Student: The target is a bacterial HpcH/HpaI aldolase/citrate lyase domain-containing protein: MELRPNRVKRKLAAGENAIVVSGLVHADAIDAFGPIGADGIWLEGEHGGVDAAELGNLTRACDIWGMTSVARINANDQGLIYRTLDRGAQGIVVPHVNNRSEVQNVIAGGKFPPIGKRGYFPSRQSYGVNDFYEQANNETLLVV

The starting design is a 68-residue minibinder: SARDRRLYRVRVTFKLRHDGVASEPAEMDFYAIARSPADAAADVREFFVRNVFFMGKGEPDFVSSRVV

Structure prediction before any mutation:
Amino acid sequence: MELRPNRVKRKLAAGENAIVVSGLVHADAIDAFGPIGADGIWLEGEHGGVDAAELGNLTRACDIWGMTSVARINANDQGLIYRTLDRGAQGIVVPHVNNRSEVQNVIAGGKFPPIGKRGYFPSRQSYGVNDFYEQANNETLLVV
Amino acid sequence: SARDRRLYRVRVTFKLRHDGVASEPAEMDFYAIARSPADAAADVREFFVRNVFFMGKGEPDFVSSRVV
Repeated sequence: MELRPNRVKRKLAAGENAIVVSGLVHADAIDAFGPIGADGIWLEGEHGGVDAAELGNLTRACDIWGMTSVARINANDQGLIYRTLDRGAQGIVVPHVNNRSEVQNVIAGGKFPPIGKRGYFPSRQSYGVNDFYEQANNETLLVV
Repeated sequence: SARDRRLYRVRVTFKLRHDGVASEPAEMDFYAIARSPADAAADVREFFVRNVFFMGKGEPDFVSSRVV
């Protein structure tokens, strides 16, 4: 079984622009944007918002419609990065990254060896996926 | 190339029309990954005008889109 594709990342690789809709906090609202052709959903998870349990439901709604879930976090923290990915996010936006060392820290948290240092935790993305480390490294979008 | 693209936050300003009466301006933010701010704003405008509607809440009248 192949890992679920990252629509935004694949459109960018094909030379296309991508549109990510923000301001949605309920799975029902996310469902409305699936049929109309949004590429991704911006999940603002830092204030009054999505915790790990809620994040899983929102990313599941994105997955149903083949939309990329793009989660904004508020710190360049490797643990926060991979825990967010473990809840099904396909993209991570890390603010205030200004130099090579800070970029390398994002990569370390967001990519599996040999590219980064992301630790494995079994989650719905990995179930039934052969070569999960390689496929996840190919699909995961890190934005700085 | 695909590597020339950047993430832009694009703010759409619009009004909702109920029975011919326009609301106060409202805003909605989009993120676009595009080659330039101008492309991002244009892409978001086209997406909004063609695809975004608020069932039972009025018709959206596009006012502007701008990178913020």

Where do they meet?

Tutor: The binder's second strand pairs with the target strand running from Ala18 toward Ser22, while its helix lies against target Ile19 and Ile36. All structures and binding effects here are computed, with nothing made or measured.

Student: One candidate has leucine in place of Arg5, valine in place of Tyr31 and leucine in place of Phe47. What do the original residues touch?

Tutor: Arg5 hydrogen-bonds to target Gly15, Glu16 and Asn17. Tyr31 pairs with the target's Val20 backbone and rests on its Ser22 and Trp42, while Phe47 covers target Ile19 and Ile36 through Ala38. Predicted binding is reduced, and no reliable pose emerges. Smaller side chains may give up too much contact, but no single mutation can be blamed.

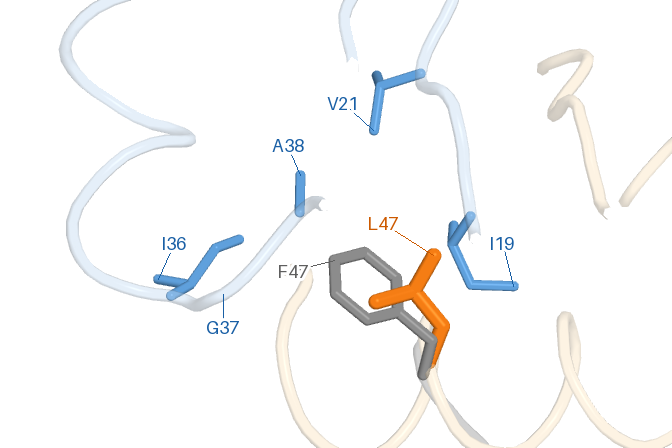
Leucine (orange) in place of Phe47 (gray), overlaid on the earlier pose near target Ile19, Val21 and Ile36 (blue). Throughout, dashed lines are the polar contacts of just the one model drawn; the description keeps to bonds found in a majority of the models.

Student: What about histidine in place of Phe30, on the second strand against target Val21?

Tutor: Predicted binding is improved, making this the current lead. Histidine keeps the Val21 contact and hydrogen-bonds to the target's Ser22 backbone. That polar link probably outweighs the contacts lost nearby, including binder Asp29's backbone pairing with Ser22.

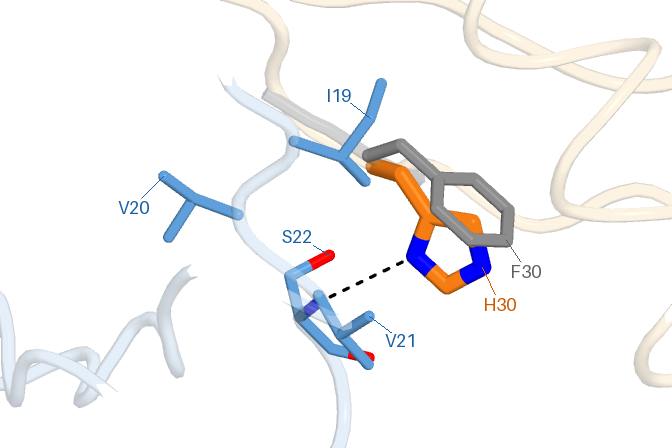
Histidine in place of Phe30, beside target Val21 and Ser22.

Student: And tyrosine in place of Ala34, which only grazes target Asn17?

Tutor: Predicted affinity is far lower, and the binder has no dependable placement. There may be too little room for a ring at this end of the strand.

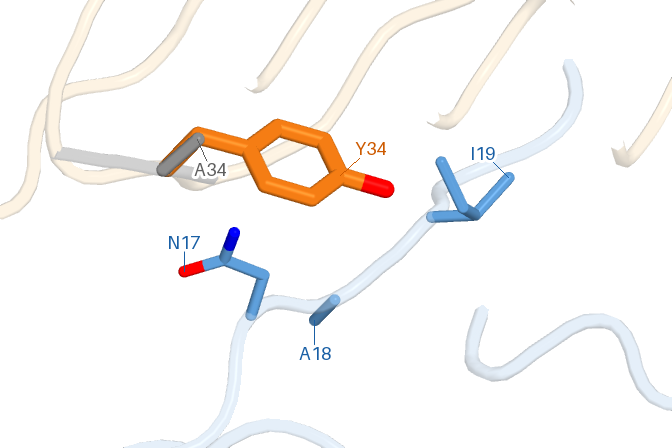
Tyrosine in place of Ala34, overlaid on the earlier pose near target Asn17, Ala18 and Ile19.

Student: How does leucine fare in place of His30, the contact to target Val21 and Ser22?

Tutor: It is expected to hurt badly, leaving the pose uncertain. Leucine offers neither the hydrogen bond nor the flat ring that histidine and phenylalanine share, so both may matter.

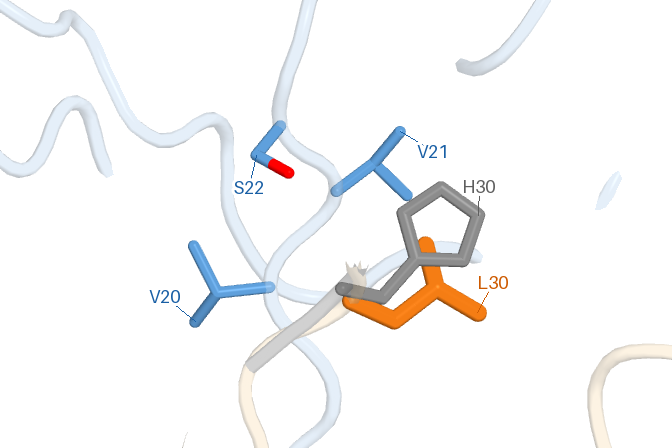
Leucine in place of His30, near target Val20, Val21 and Ser22.

Student: Take asparagine in place of Arg3 and valine in place of Ala22, binder loop residues without steady target contacts.

Tutor: Predicted binding is essentially unchanged, so the current lead stays. Neither replacement engages the target, which probably explains the indifference.

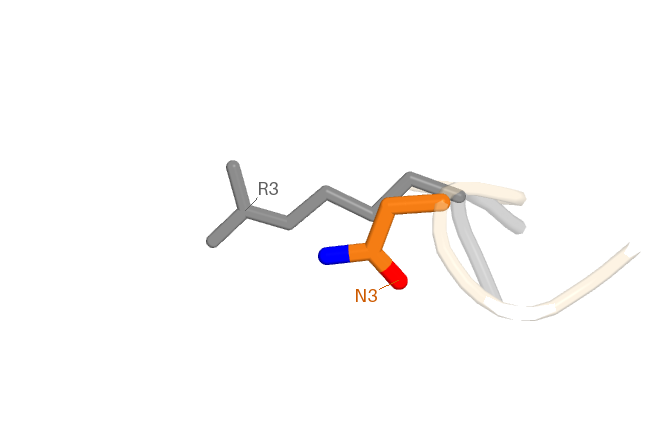
Asparagine in place of Arg3, with no target residue close enough to draw.

Student: What happens with phenylalanine in place of Ile33 and arginine in place of Asn51?

Tutor: Ile33 touches target Leu12 and pairs with the Ala18 backbone; Asn51, on the helix, touches target Ile36. Predicted binding is much stronger, and both mutations enter the current lead. The ring keeps the backbone pairing and reaches target Val8, Leu12, Ala18, Val20 and Val143, apparently filling a hydrophobic pocket. Arg51 adds a hydrogen bond to the target's Ile36 backbone, and binder Asp39 gains one to target Asn17. This candidate alone cannot divide the credit.

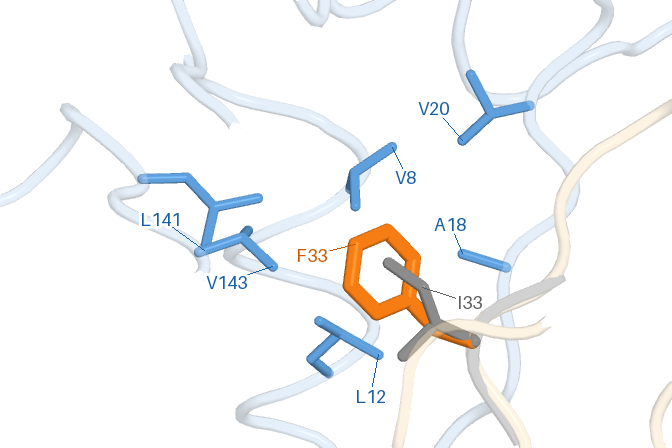
Phenylalanine in place of Ile33, among target Val8, Leu12, Ala18, Val20 and Val143.

Student: And asparagine in place of the noncontacting Arg3, by itself?

Tutor: It is predicted to be tolerated, without displacing the current lead. Position 3 still makes no steady contact, though binder Asp43 loses some packing against target Asn17.

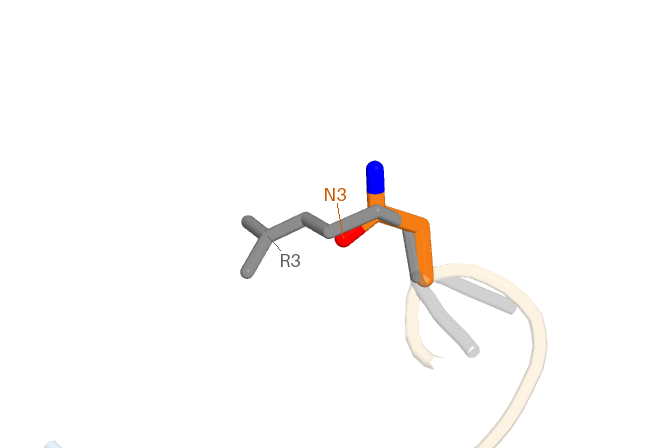
Asparagine in place of Arg3, with no target residue nearby.

Student: Consider tyrosine in place of the binder's Phe33, leucine in place of Asp39 and glutamine in place of Asp43.

Tutor: Phe33 occupies the pocket, and both helix aspartates hydrogen-bond to target Asn17. Predicted affinity is lower. The binder sits differently, with none of the new residues in steady contact. A hydroxyl in an oily pocket or disruption around Asn17 could each be responsible.

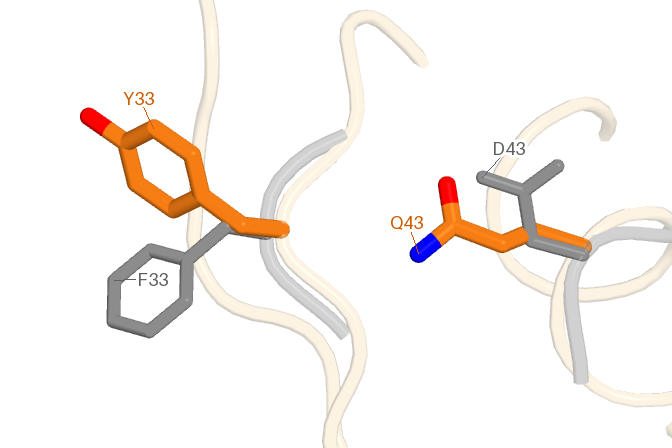
Tyrosine in place of Phe33 and glutamine in place of Asp43, with the old binder overlaid on the new pose and no target residue nearby.

Student: What about isoleucine in place of the pocket residue Phe33, keeping Arg51?

Tutor: Predicted binding is weaker. Isoleucine retains target Leu12 and the Ala18 pairing but misses Val8, Val20 and Val143, and the hydrogen bonds from binder Asp39 and Arg51 disappear. This isolates a contribution from phenylalanine, probably through its longer reach.

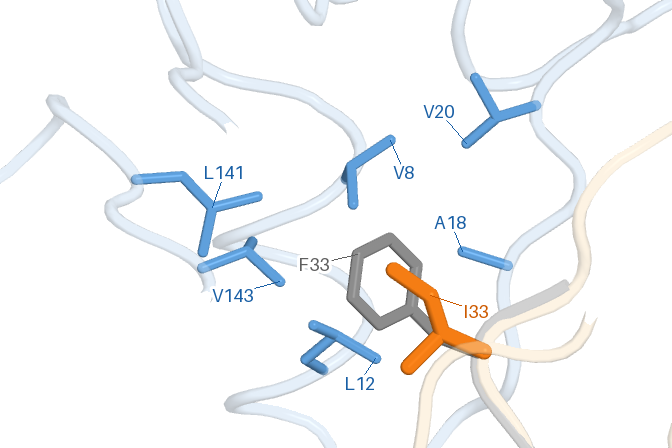
Isoleucine in place of Phe33, amid target Val8, Leu12, Val20 and Val143.

Student: And leucine in place of Arg35, a loop residue that just brushes target Asn17?

Tutor: That is predicted to be very damaging. The binder adopts another pose, where leucine has no steady contact. Arginine's faint contact does not explain so large an effect.

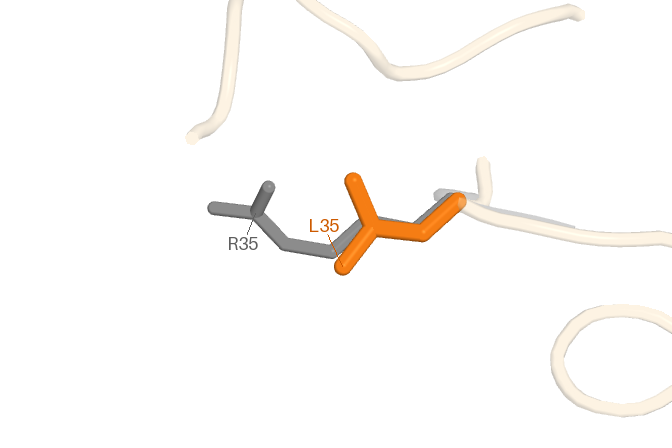
Leucine in place of Arg35, with the old binder overlaid on the new pose and no target residue nearby.

Student: Another candidate has asparagine in place of Asp29, tryptophan in place of Phe47 and glutamate in place of Lys57.

Tutor: Asp29's backbone hydrogen-bonds to target Ser22, Phe47 lies on target Ile19, Val21, Ile36 and Ala38, and Lys57 has no steady partner. Predicted affinity is much higher, and the current lead takes all three. Asn29 keeps the bond, Trp47 trades Ala38 for the target's Phe33, and Glu57 remains unengaged. Binder Arg51 also reaches target Phe33, and binder Phe54 meets target Pro35 and Ile36. Broader hydrophobic coverage may outweigh the hydrogen bonds lost from Asp39 and Arg51, though which mutation drives it is unclear.

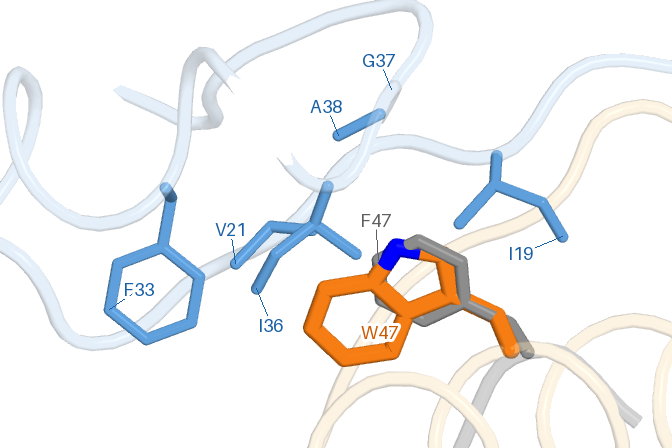
Tryptophan in place of Phe47, against target Ile19, Val21, Phe33 and Ile36.

Student: What does phenylalanine do in place of His30, which touches target Val21 and bonds to Ser22?

Tutor: Predicted binding is reduced. The ring still meets Val21 but cannot make the side-chain hydrogen bond. Binder Asn29 gains backbone pairing with Ser22, while several helix contacts fade. Histidine's polar link again seems valuable.

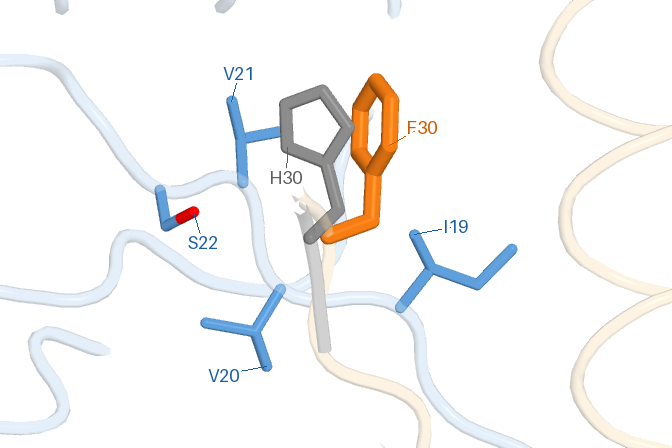
Phenylalanine in place of His30, beside target Val21 and Ser22.

Student: How about asparagine in place of Ala2 and phenylalanine in place of Trp47?

Tutor: Ala2 touches target Leu12, and Trp47 covers target Ile19, Val21, Phe33 and Ile36. Predicted binding is about the same, so the current lead stands. Asn2 lets go of Leu12, while Phe47 keeps tryptophan's partners and adds target Ala38. Either ring seems adequate.

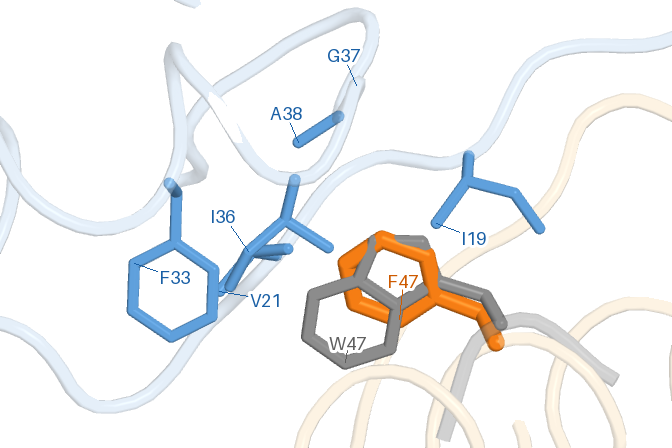
Phenylalanine in place of Trp47, near target Ile19, Val21, Phe33, Ile36 and Ala38.

Student: And leucine in place of Ala26, a strand residue with no steady target contact?

Tutor: It is expected to hurt. Leucine makes no contact either, yet binder Phe54 loses target Pro35 and Ile36, and Arg51 loses target Phe33. The effect looks indirect, and its cause is unclear.

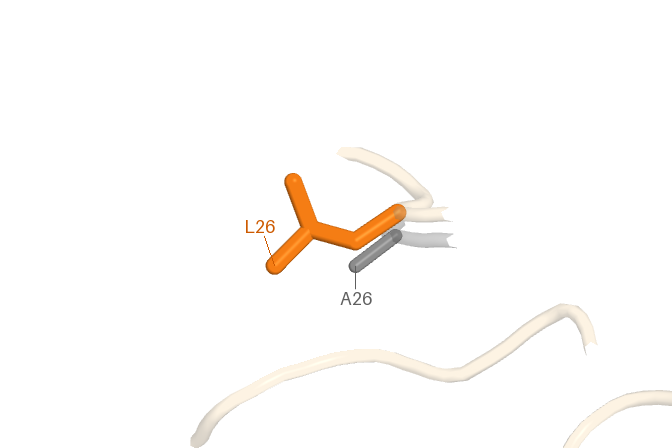
Leucine in place of Ala26, with no target residue nearby.

Student: Take valine in place of the binder's Phe33 and proline in place of Met55.

Tutor: Phe33 fills the pocket, while Met55 rests on the target's Ala32, Phe33 and Ile36. Predicted binding is far weaker, with no trustworthy pose. Valine probably underfills the pocket, and proline, lacking a backbone amide hydrogen, may disturb the helix. Their effects cannot be separated.

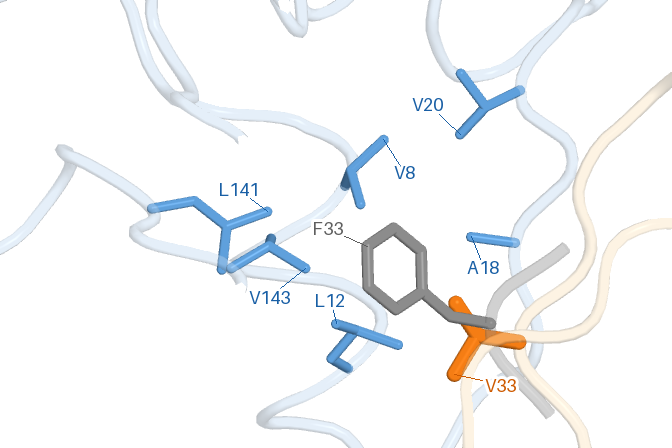
Valine in place of Phe33, near target Val8, Leu12, Val20 and Val143.

Student: What if asparagine in place of the noncontacting Arg3 accompanies phenylalanine in place of His30, the partner of target Val21 and Ser22?

Tutor: Predicted affinity is lower. Asn3 stays unengaged, and Phe30 keeps Val21 without the Ser22 bond. Since the position 30 mutation alone behaves similarly, it is the likely cause.

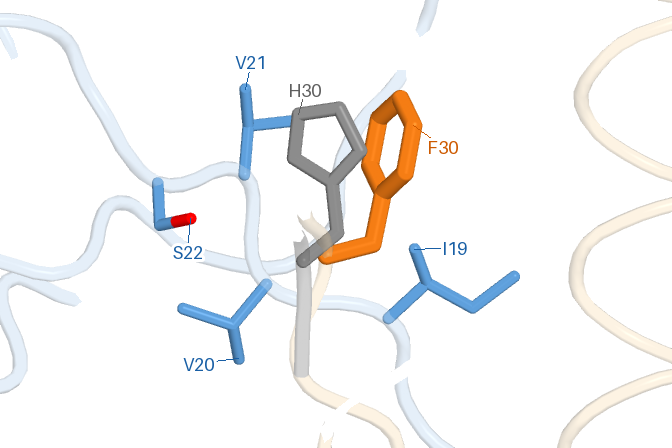
Phenylalanine in place of His30, near target Val20, Val21 and Ser22.

Student: And tyrosine in place of the pocket's occupant, Phe33, with alanine in place of Val44, which skims target Ile19?

Tutor: The pair is predicted to be severely damaging, and no convincing complex forms. Burying a hydroxyl without a partner is costly, but shrinking Val44 could also loosen the binder's own packing. Tyrosine never appears here without other mutations, so it remains only a suspect.

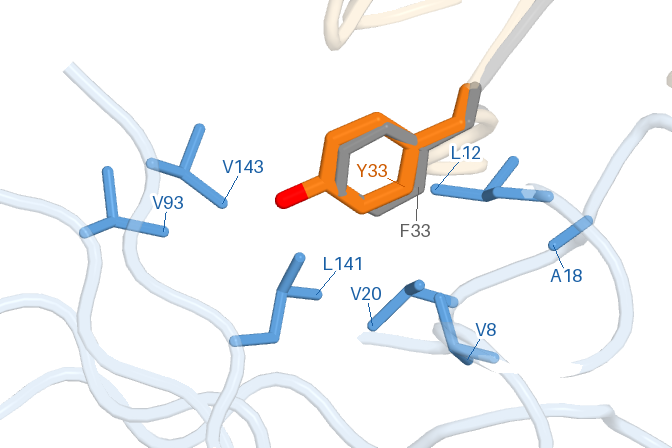
Tyrosine in place of Phe33, overlaid on the earlier pose near target Val8, Val20, Val93, Leu141 and Val143.

Student: Consider tryptophan in place of Tyr31, leucine in place of Phe33 and glutamate in place of Asp43.

Tutor: Tyr31 contacts target Val20, Ser22 and Trp42, Phe33 holds the pocket, and Asp43 bonds to target Asn17. Predicted binding is sharply reduced, and the pose is unresolved. Crowding at 31, underfilling at 33 or excess length at 43 could each contribute.

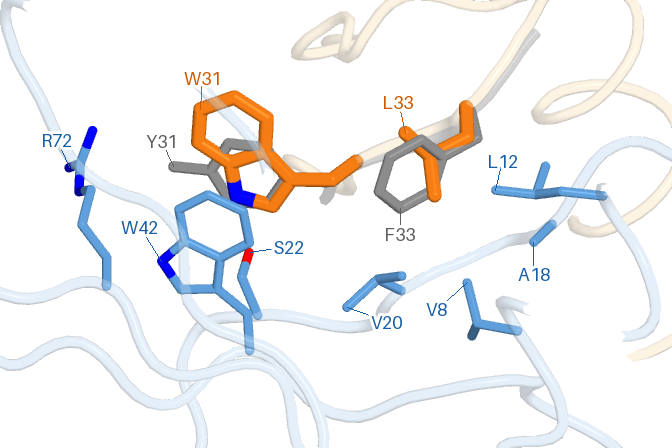
Leucine in place of Phe33 and tryptophan in place of Tyr31, near target Leu12, Val20, Ser22 and Trp42.

Student: What about phenylalanine alone in place of Trp47, over target Ile19, Val21, Phe33 and Ile36?

Tutor: Predicted binding is practically unchanged, and the current lead keeps tryptophan. Phenylalanine covers the same residues plus target Ala38, and binder Asp39 regains its bond to target Asn17. So tryptophan's extra bulk probably does not explain the gain that came with Asn29 and Glu57.

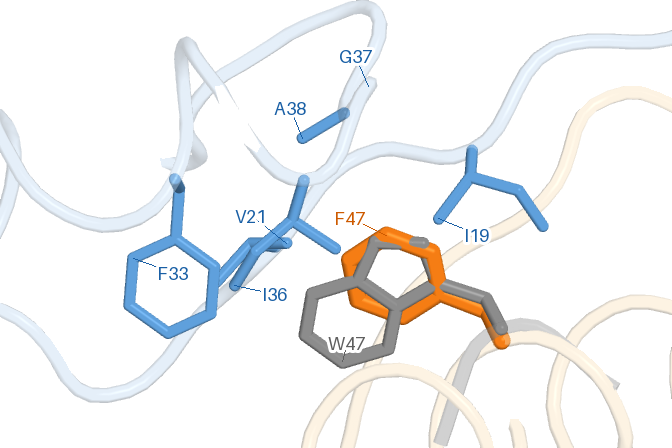
Phenylalanine in place of Trp47, against target Ile19, Val21, Phe33, Ile36 and Ala38.

Student: Which design comes out best overall?

Tutor: The one carrying Asn29, His30, Phe33, Trp47, Arg51 and Glu57. Its predicted binding is far stronger than the starting design's, with a confidently modelled interface: SARDRRLYRVRVTFKLRHDGVASEPAEMNHYAFARSPADAAADVREWFVRRVFFMGEGEPDFVSSRVV

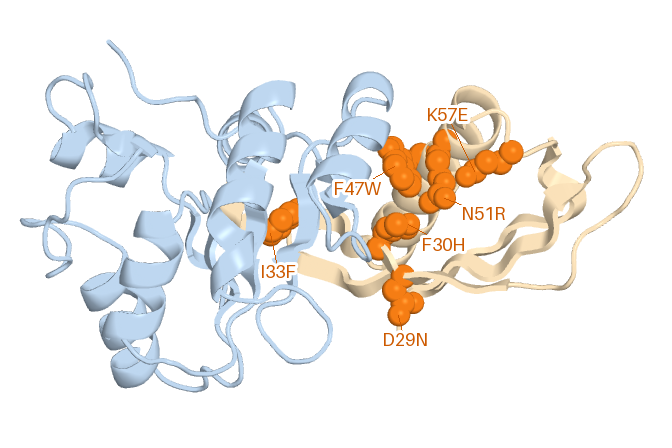
The final complex, with the target pale blue, the binder pale orange and side chains differing from the start as orange spheres.

Student: So what does this target want from a binder?

Tutor: The predictions favor a strand whose residues 31 and 33 pair with the backbone of target Val20 and Ala18. The clearest side-chain preferences are phenylalanine at 33, reaching into the pocket of target Val8, Leu12, Val20 and Val143, and histidine at 30, combining packing on target Val21 with a bond to the Ser22 backbone.

On the binder's helix, either phenylalanine or tryptophan suits 47, with Arg51, Phe54 and Met55 covering the hydrophobic surface around target Phe33 and Ile36. The best design also keeps Tyr31 against target Trp42, and Arg5 and Asp43 bonded to target Asn17, though these are never varied alone.

The predictions disfavor replacing His30 with a purely hydrophobic residue, and no alternative tried at 33 appears in a candidate that matches its phenylalanine counterpart. They also warn against tyrosine at 34 and leucine at 26 or 35, even though the original residues there make little or no contact with the target.